Side-chain swaps in a minibinder against PTS lactose/cellobiose transporter subunit IIA

The target is subunit IIA of a lactose/cellobiose phosphotransferase system (PTS), part of the bacterial machinery for sugar uptake. Its site is a mostly helical surface with a hydrophobic middle and acidic patches around it.

Target sequence: MSFQIITEAGTAKSDAMEALYAAKDGNYDLAKEKMKSANETIGKASHAHFEVIQKEAQGEQLEFKVLFLHAEDQLLTTQTLILLVEELIAVHKKIDSK

Starting binder, 80 residues: NRRRKLIRSVIKRVLKRMAKRMKRTKKLLNRVKKALRPFKSNPNSPPPIKPLKRAIILLKIRIIKQAAEPYVVIRILMSL

Co-folded model of the target and the binder:
Amino acid sequence: MSFQIITEAGTAKSDAMEALYAAKDGNYDLAKEKMKSANETIGKASHAHFEVIQKEAQGEQLEFKVLFLHAEDQLLTTQTLILLVEELIAVHKKIDSK
Amino acid sequence: NRRRKLIRSVIKRVLKRMAKRMKRTKKLLNRVKKALRPFKSNPNSPPPIKPLKRAIILLKIRIIKQAAEPYVVIRILMSL
């Protein structure tokens, strides 16, 4: 589960950065496509993270607790990146529409 | 000044979404704490309250991490 979270967070981060670069180039269709991919991928990571918390609460002990905390760091920082990119794309669109 | 106004609006929107995310985590923490309450008040309770205590620790750690994110966001955006 922890490696899945790390991998999916990394993929979502890459897609979010590509979306931002596409928006800076005025390609808002590509930006939308990449943000859709980023949100879908981070959603899978978020679901996996929630499942680990539920299993811990039900009595299943975490394997590799330090790795899970690291995976959670990657998830949280990538979620924050996605929020920032979404708002930056929106501002770029507003500037271009004038 | 339009650029500064737009940067401040981005900061405001992102901080609002981050606060909402942390509020959801705090609600989850409270639900787990409520599930634990009856077992703590009864010394004859079954011993399996340890998983709930561990989940509480994990959620508290997550909240601490979420609380640090706004400072990073503000520093990045104010450097633009």

Binder helix 1 lies along the target from T80 to K98, while helix 2 reaches across target I53, E56 and A57 to E72, D73 and L76. All structures and effects on binding are computed with a model, not measured. Each mutant is made from and compared with the working design, the best so far.

The binder mutant V10→I/R17→K is expected to bind about as well as the start. I10 touches target E87 and V91 as valine does, and K17 retains arginine's contact with target L83 and its salt bridges to E86 and E87. Both swaps conserve the local chemistry, and neither is kept.

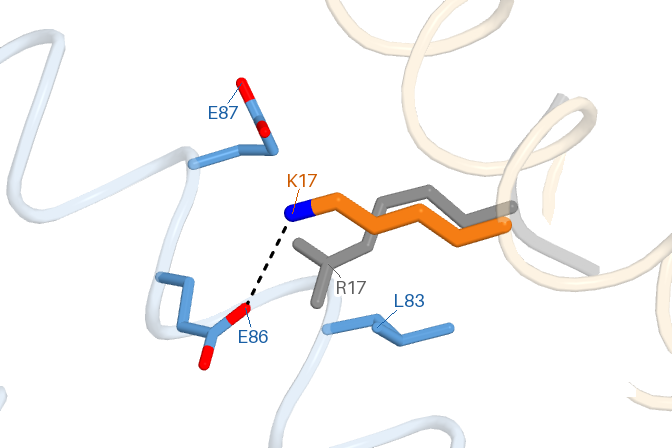
Binder R17→K beside target L83, E86 and E87, with the old side chain gray, the new one orange and target residues blue. The close-ups each come from a single predicted structure, whose polar contacts are dashed; the discussion ignores those that don't recur across predictions.

R17→Y/Q66→H gives a predicted loss. Tyrosine cannot replace the salt bridges to target E86 and E87, and histidine puts a ring where a flexible glutamine meets target L76. The mutant has no reliable modelled position on the target, so either explanation is an inference.

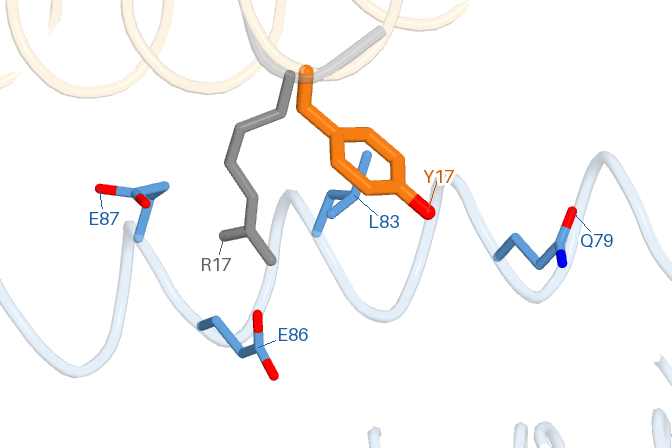
Binder R17→Y, overlaid on the working design's pose, with target Q79, L83, E86 and E87.

R21→K/L59→E is expected to be a weaker binder. In the working design, R21 hydrogen-bonds to target T80 and L59 rests against target I53. The new contacts are uncertain, but lysine may miss that bond, and a carboxylate is a poor partner for isoleucine.

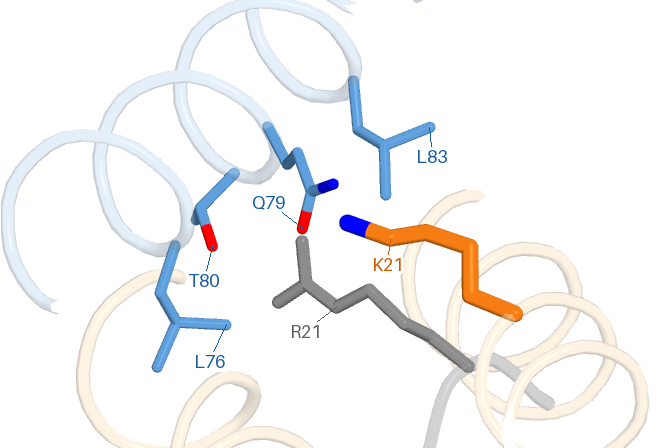
Binder R21→K near target L76, Q79, T80 and L83.

V10→I/R21→M brings a predicted gain. I10 stays against target E87 but leaves V91, while M21 trades the hydrogen bond to target T80 for packing against Q79. Binder V14 picks up target L83, and binder R17 loses its bridge to target E87. An uncharged methionine may suit this leucine-rich stretch better than arginine, although neither swap is tested alone. Both enter the working design.

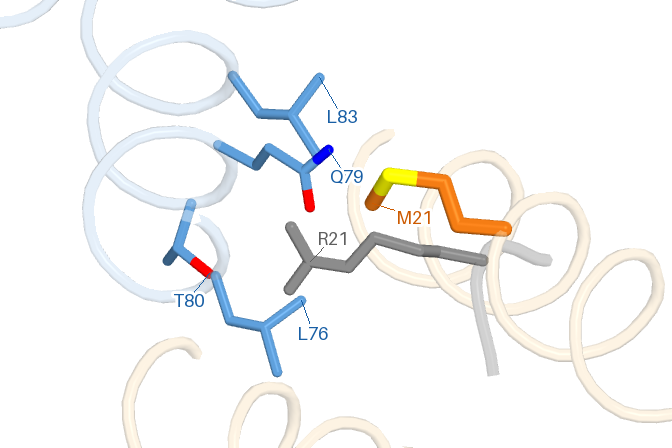
Binder R21→M near target L76, Q79, T80 and L83.

With P51→V/V73→A, the predicted loss is large, and the mutant cannot be placed with confidence. Binder P51 sits against target A57 and G59, where a helix gives way to a loop, and binder V73 only grazes target T80 and L84. Losing proline's rigid shape or valine's bulk could disturb the fit.

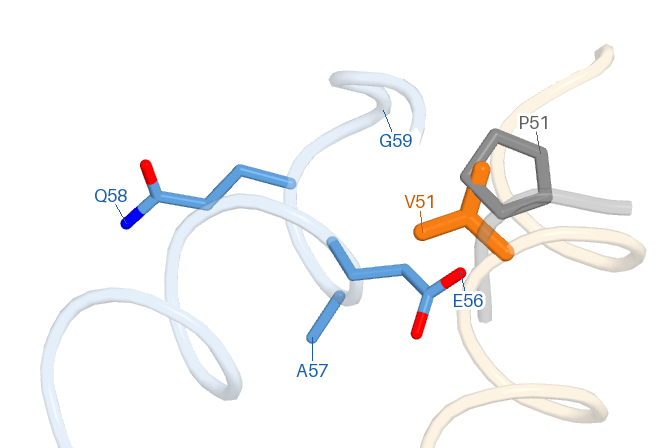
Binder P51→V beside target E56, A57, Q58 and G59.

R17→M/L59→M is expected to be a much weaker binder. Methionine could preserve the nonpolar contacts with target L83 and I53, but it cannot form the salt bridge from binder position 17 to target E86. That missing charge is a plausible cause, though no dependable structure supports it.

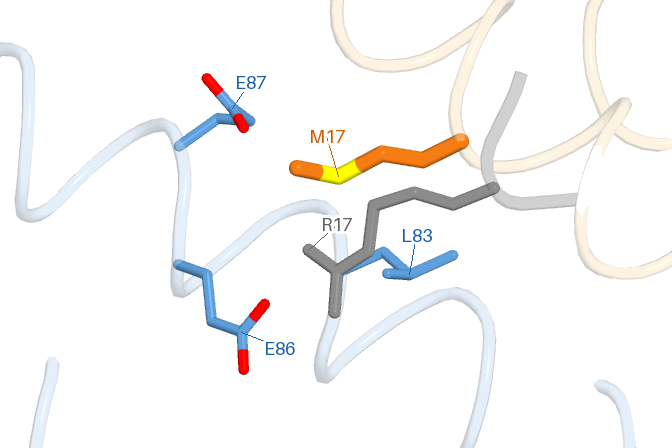
Binder R17→M with target L83, E86 and E87.

I10→L/A55→G produces a large predicted loss and leaves the binding geometry unresolved. Leucine changes the branching of a side chain that meets target E87. Glycine removes the methyl group resting on target A57 and may also loosen binder helix 2.

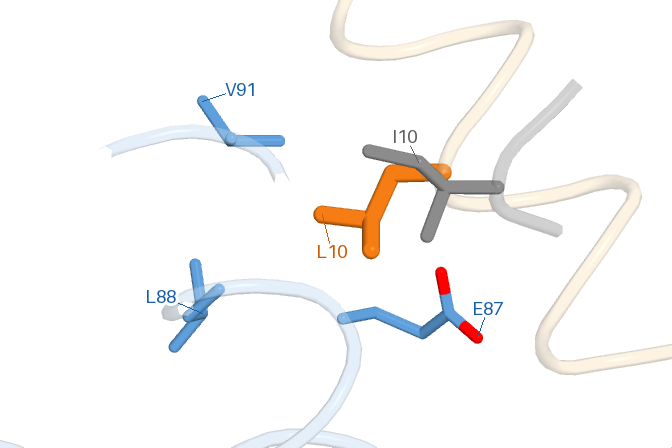
Binder I10→L with target E87, L88 and V91.

For L52→I/Q66→T, the result is a predicted loss. L52 and Q66 lie against target A57 and L76, respectively, whereas their replacements only skim them. Both new side chains branch close to the backbone and probably reach less well. Fresh contacts elsewhere, with target F50 and E56, apparently do not compensate.

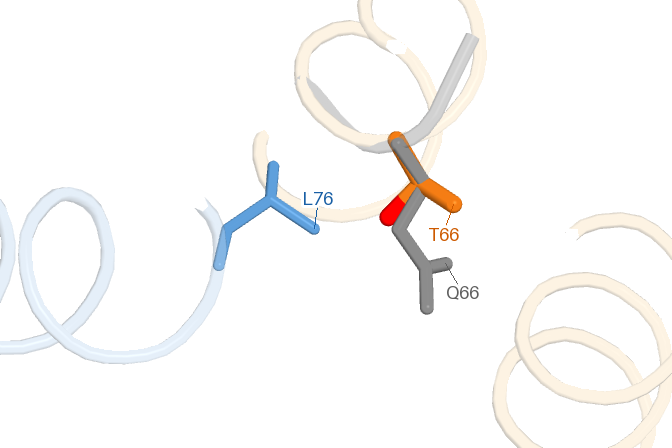
Binder Q66→T next to target L76.

L28→Y/P48→R is expected to be a much stronger binder. Y28 meets target F50 as leucine does, now pairing two aromatic rings. Binder R24 and T25 also close in on that phenylalanine, and binder M21 gains target L83. Position 48 has no stable target contact before or after, so any contribution may be indirect, perhaps from removing a helical proline. The pair is carried forward.

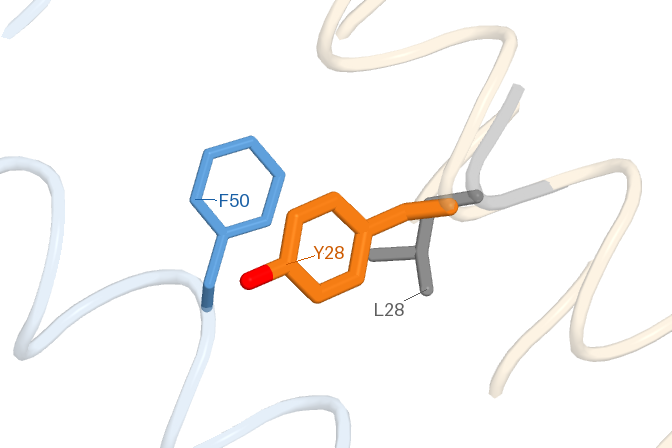
Binder L28→Y next to target F50.

P51→S/R54→Q leads to a predicted loss. S51 keeps target A57 but loses G59. Q54 still touches target E56 but lacks arginine's salt bridge to it and its contact with target Q61. Together the swaps appear to loosen this end of the interface.

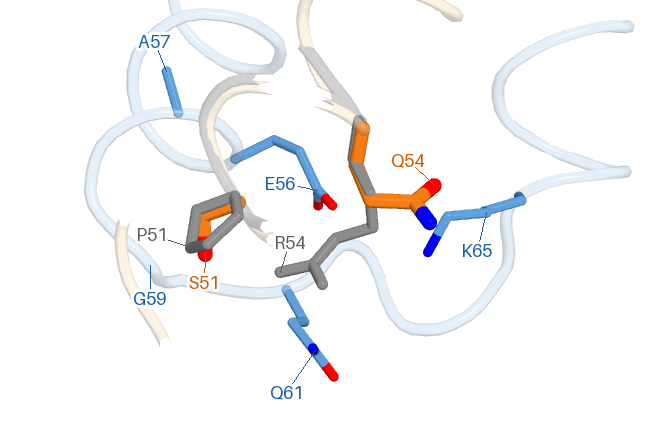
Binder P51→S/R54→Q with target E56, A57, G59, Q61 and K65.

V14→A/R17→N carries a large predicted loss. Both original side chains cover target L83, and R17 also pairs with target E86. Shorter, neutral replacements would probably expose the leucine and leave the acid unpaired, although their positions cannot be modelled reliably.

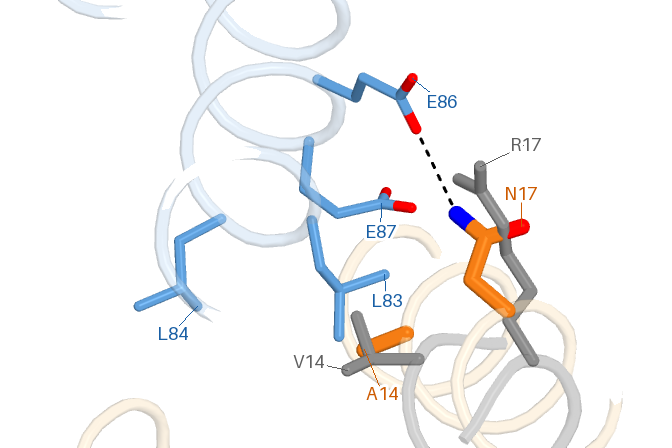
Binder V14→A/R17→N with target L83, L84, E86 and E87.

R62→M/E69→D is expected to be a far weaker binder. M62 keeps the packing against target H49, F50 and L76 and adds E72, but gives up hydrogen bonds to target S46 and H49. D69 still hydrogen-bonds to target T80. Elsewhere, binder M18, L58 and L59 lose hydrophobic contacts, suggesting that the helices shift, possibly to accommodate the shorter aspartate.

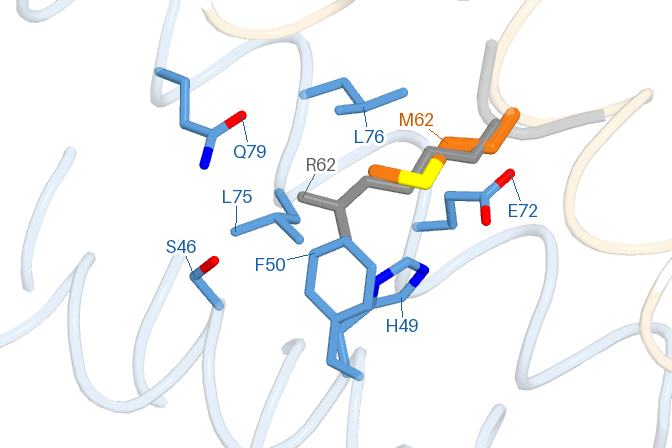
Binder R62→M among target S46, H49, F50, E72, L75, L76 and Q79.

R54→F/L59→F results in a large predicted loss, with no trustworthy placement of the binder. F54 cannot form arginine's salt bridge to target E56, and F59 may be too bulky where leucine fits against target F50 and I53.

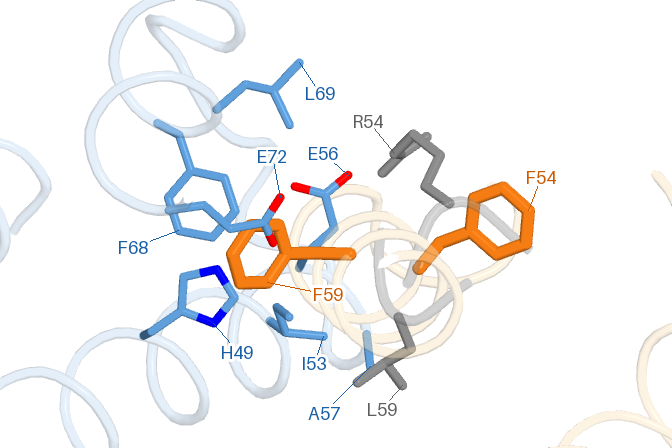
Binder R54→F/L59→F, overlaid on the working design's pose, with target residues including H49, I53, E56 and A57.

For L52→K/A55→L, the predicted loss is large. Binder A55 lies directly against target A57, which binder L52 only brushes. Leucine at 55 may crowd this close approach, while lysine adds a charge nearby, but the new contacts remain uncertain.

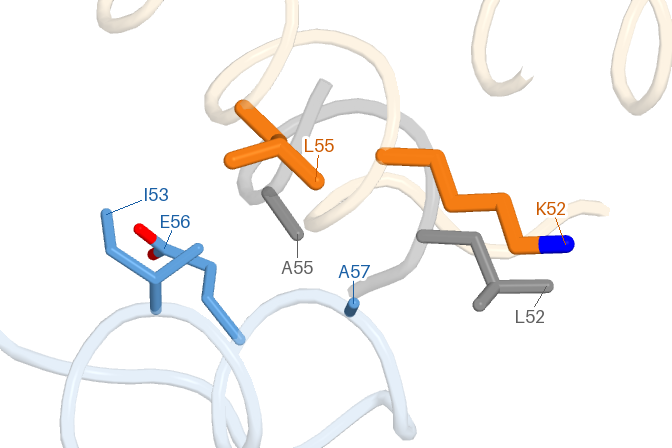
Binder L52→K/A55→L with target I53, E56 and A57.

R17→F/L58→F is expected to be a much weaker binder. F17 removes the charge facing target E86, and F58 enlarges a leucine already fitted among target I53, E56 and F68. Lost charge pairing and crowding are both plausible, and the poorly defined complex cannot distinguish them.

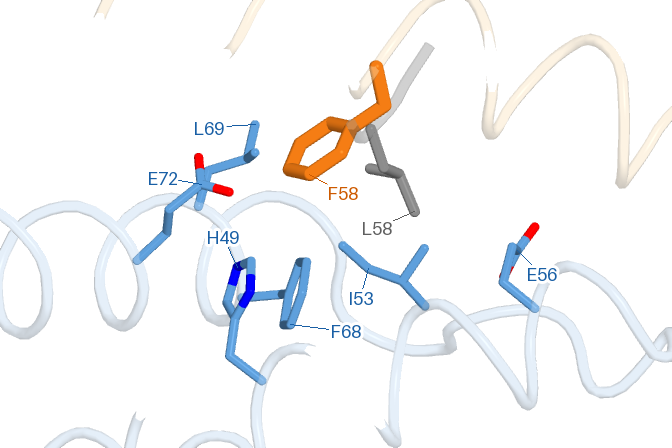
Binder L58→F, overlaid on the working design's pose, with target residues including I53, E56 and F68.

V32→L/R62→F yields a predicted gain. F62 gives up arginine's hydrogen bonds and its contact with target F50, and lies against target H49, E72, L75 and L76. L32 just reaches target I53 and A57, where valine makes no lasting contact. The ring plausibly suits this partly hydrophobic patch, though its effect is not separated from that of L32. Both swaps join the working design.

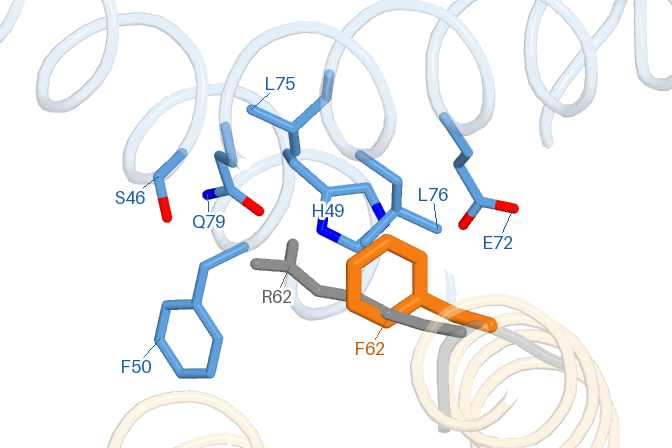
Binder R62→F among target S46, H49, F50, E72, L75, L76 and Q79.

R54→H/E69→I gives a large predicted loss. H54 scarcely reaches target E56, losing the salt bridge and the contact with target Q61. I69 touches target T80 but cannot hydrogen-bond to it as glutamate does. Binder V14 and M18 also come away from target L83, so both polar pairing and packing appear to suffer.

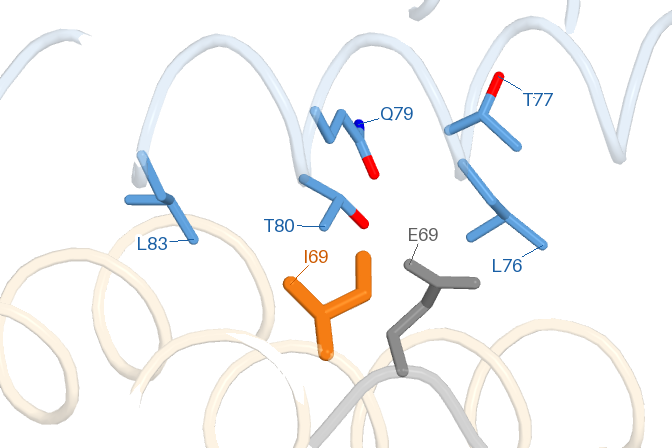
Binder E69→I with target L76, T77, Q79, T80 and L83.

S41→R/N42→R leaves predicted binding essentially unchanged. Neither position, in helix 1 and the adjoining loop, contacts the target consistently before or after. The added charges seem to find no partner, and the swaps are not kept.

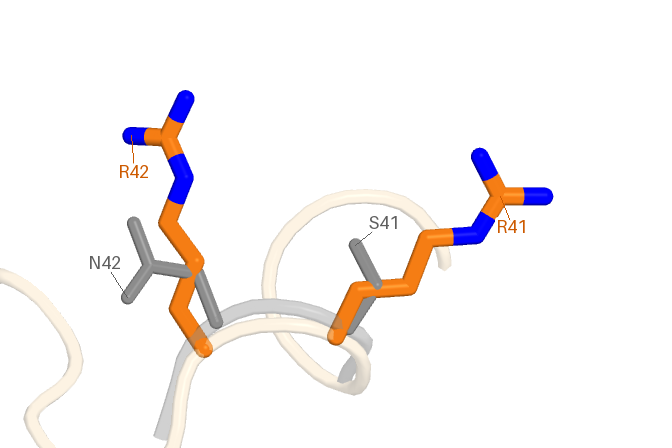
Binder S41→R/N42→R, with no target residue near enough to be drawn.

The best design overall carries V10→I/R21→M/L28→Y/V32→L/P48→R/R62→F. Its interface is modelled with confidence, and it is expected to be a much stronger binder than the start.

Final sequence: NRRRKLIRSIIKRVLKRMAKMMKRTKKYLNRLKKALRPFKSNPNSPPRIKPLKRAIILLKIFIIKQAAEPYVVIRILMSL

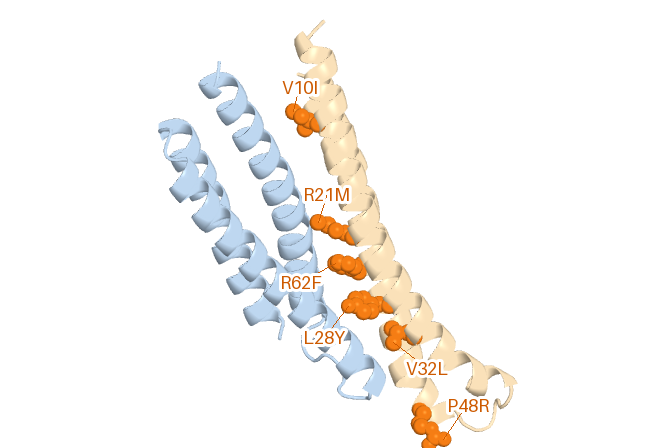
The final complex, with the target pale blue, the binder pale orange and side chains that differ from the start as orange spheres.

For this target, the predictions favor hydrophobic packing in the middle of the site and positive charges facing its acids, though paired swaps make each position's role an inference. The favored binder has aromatic Y28 against target F50, aromatic F62 against target H49, L75 and L76, and nonpolar V14, M18 and M21 over target L83. Around these, it places arginine or lysine at 17 opposite target E86, R54 opposite target E56, and the unvaried K65 opposite target E72 and D73. Long polar side chains at binder 66 and 69 reach target L76 and T80, while binder P51, A55 and L58 fit closely along target I53 to G59.

The predictions disfavor mutants that remove the charge at binder 17 or 54, shorten 66 or 69, replace P51, shrink or enlarge A55, or exchange the leucines at 58 and 59. Aromatic rings appear useful only where there is room and no salt bridge is sacrificed, and extra charge at 41 and 42 offers no predicted gain.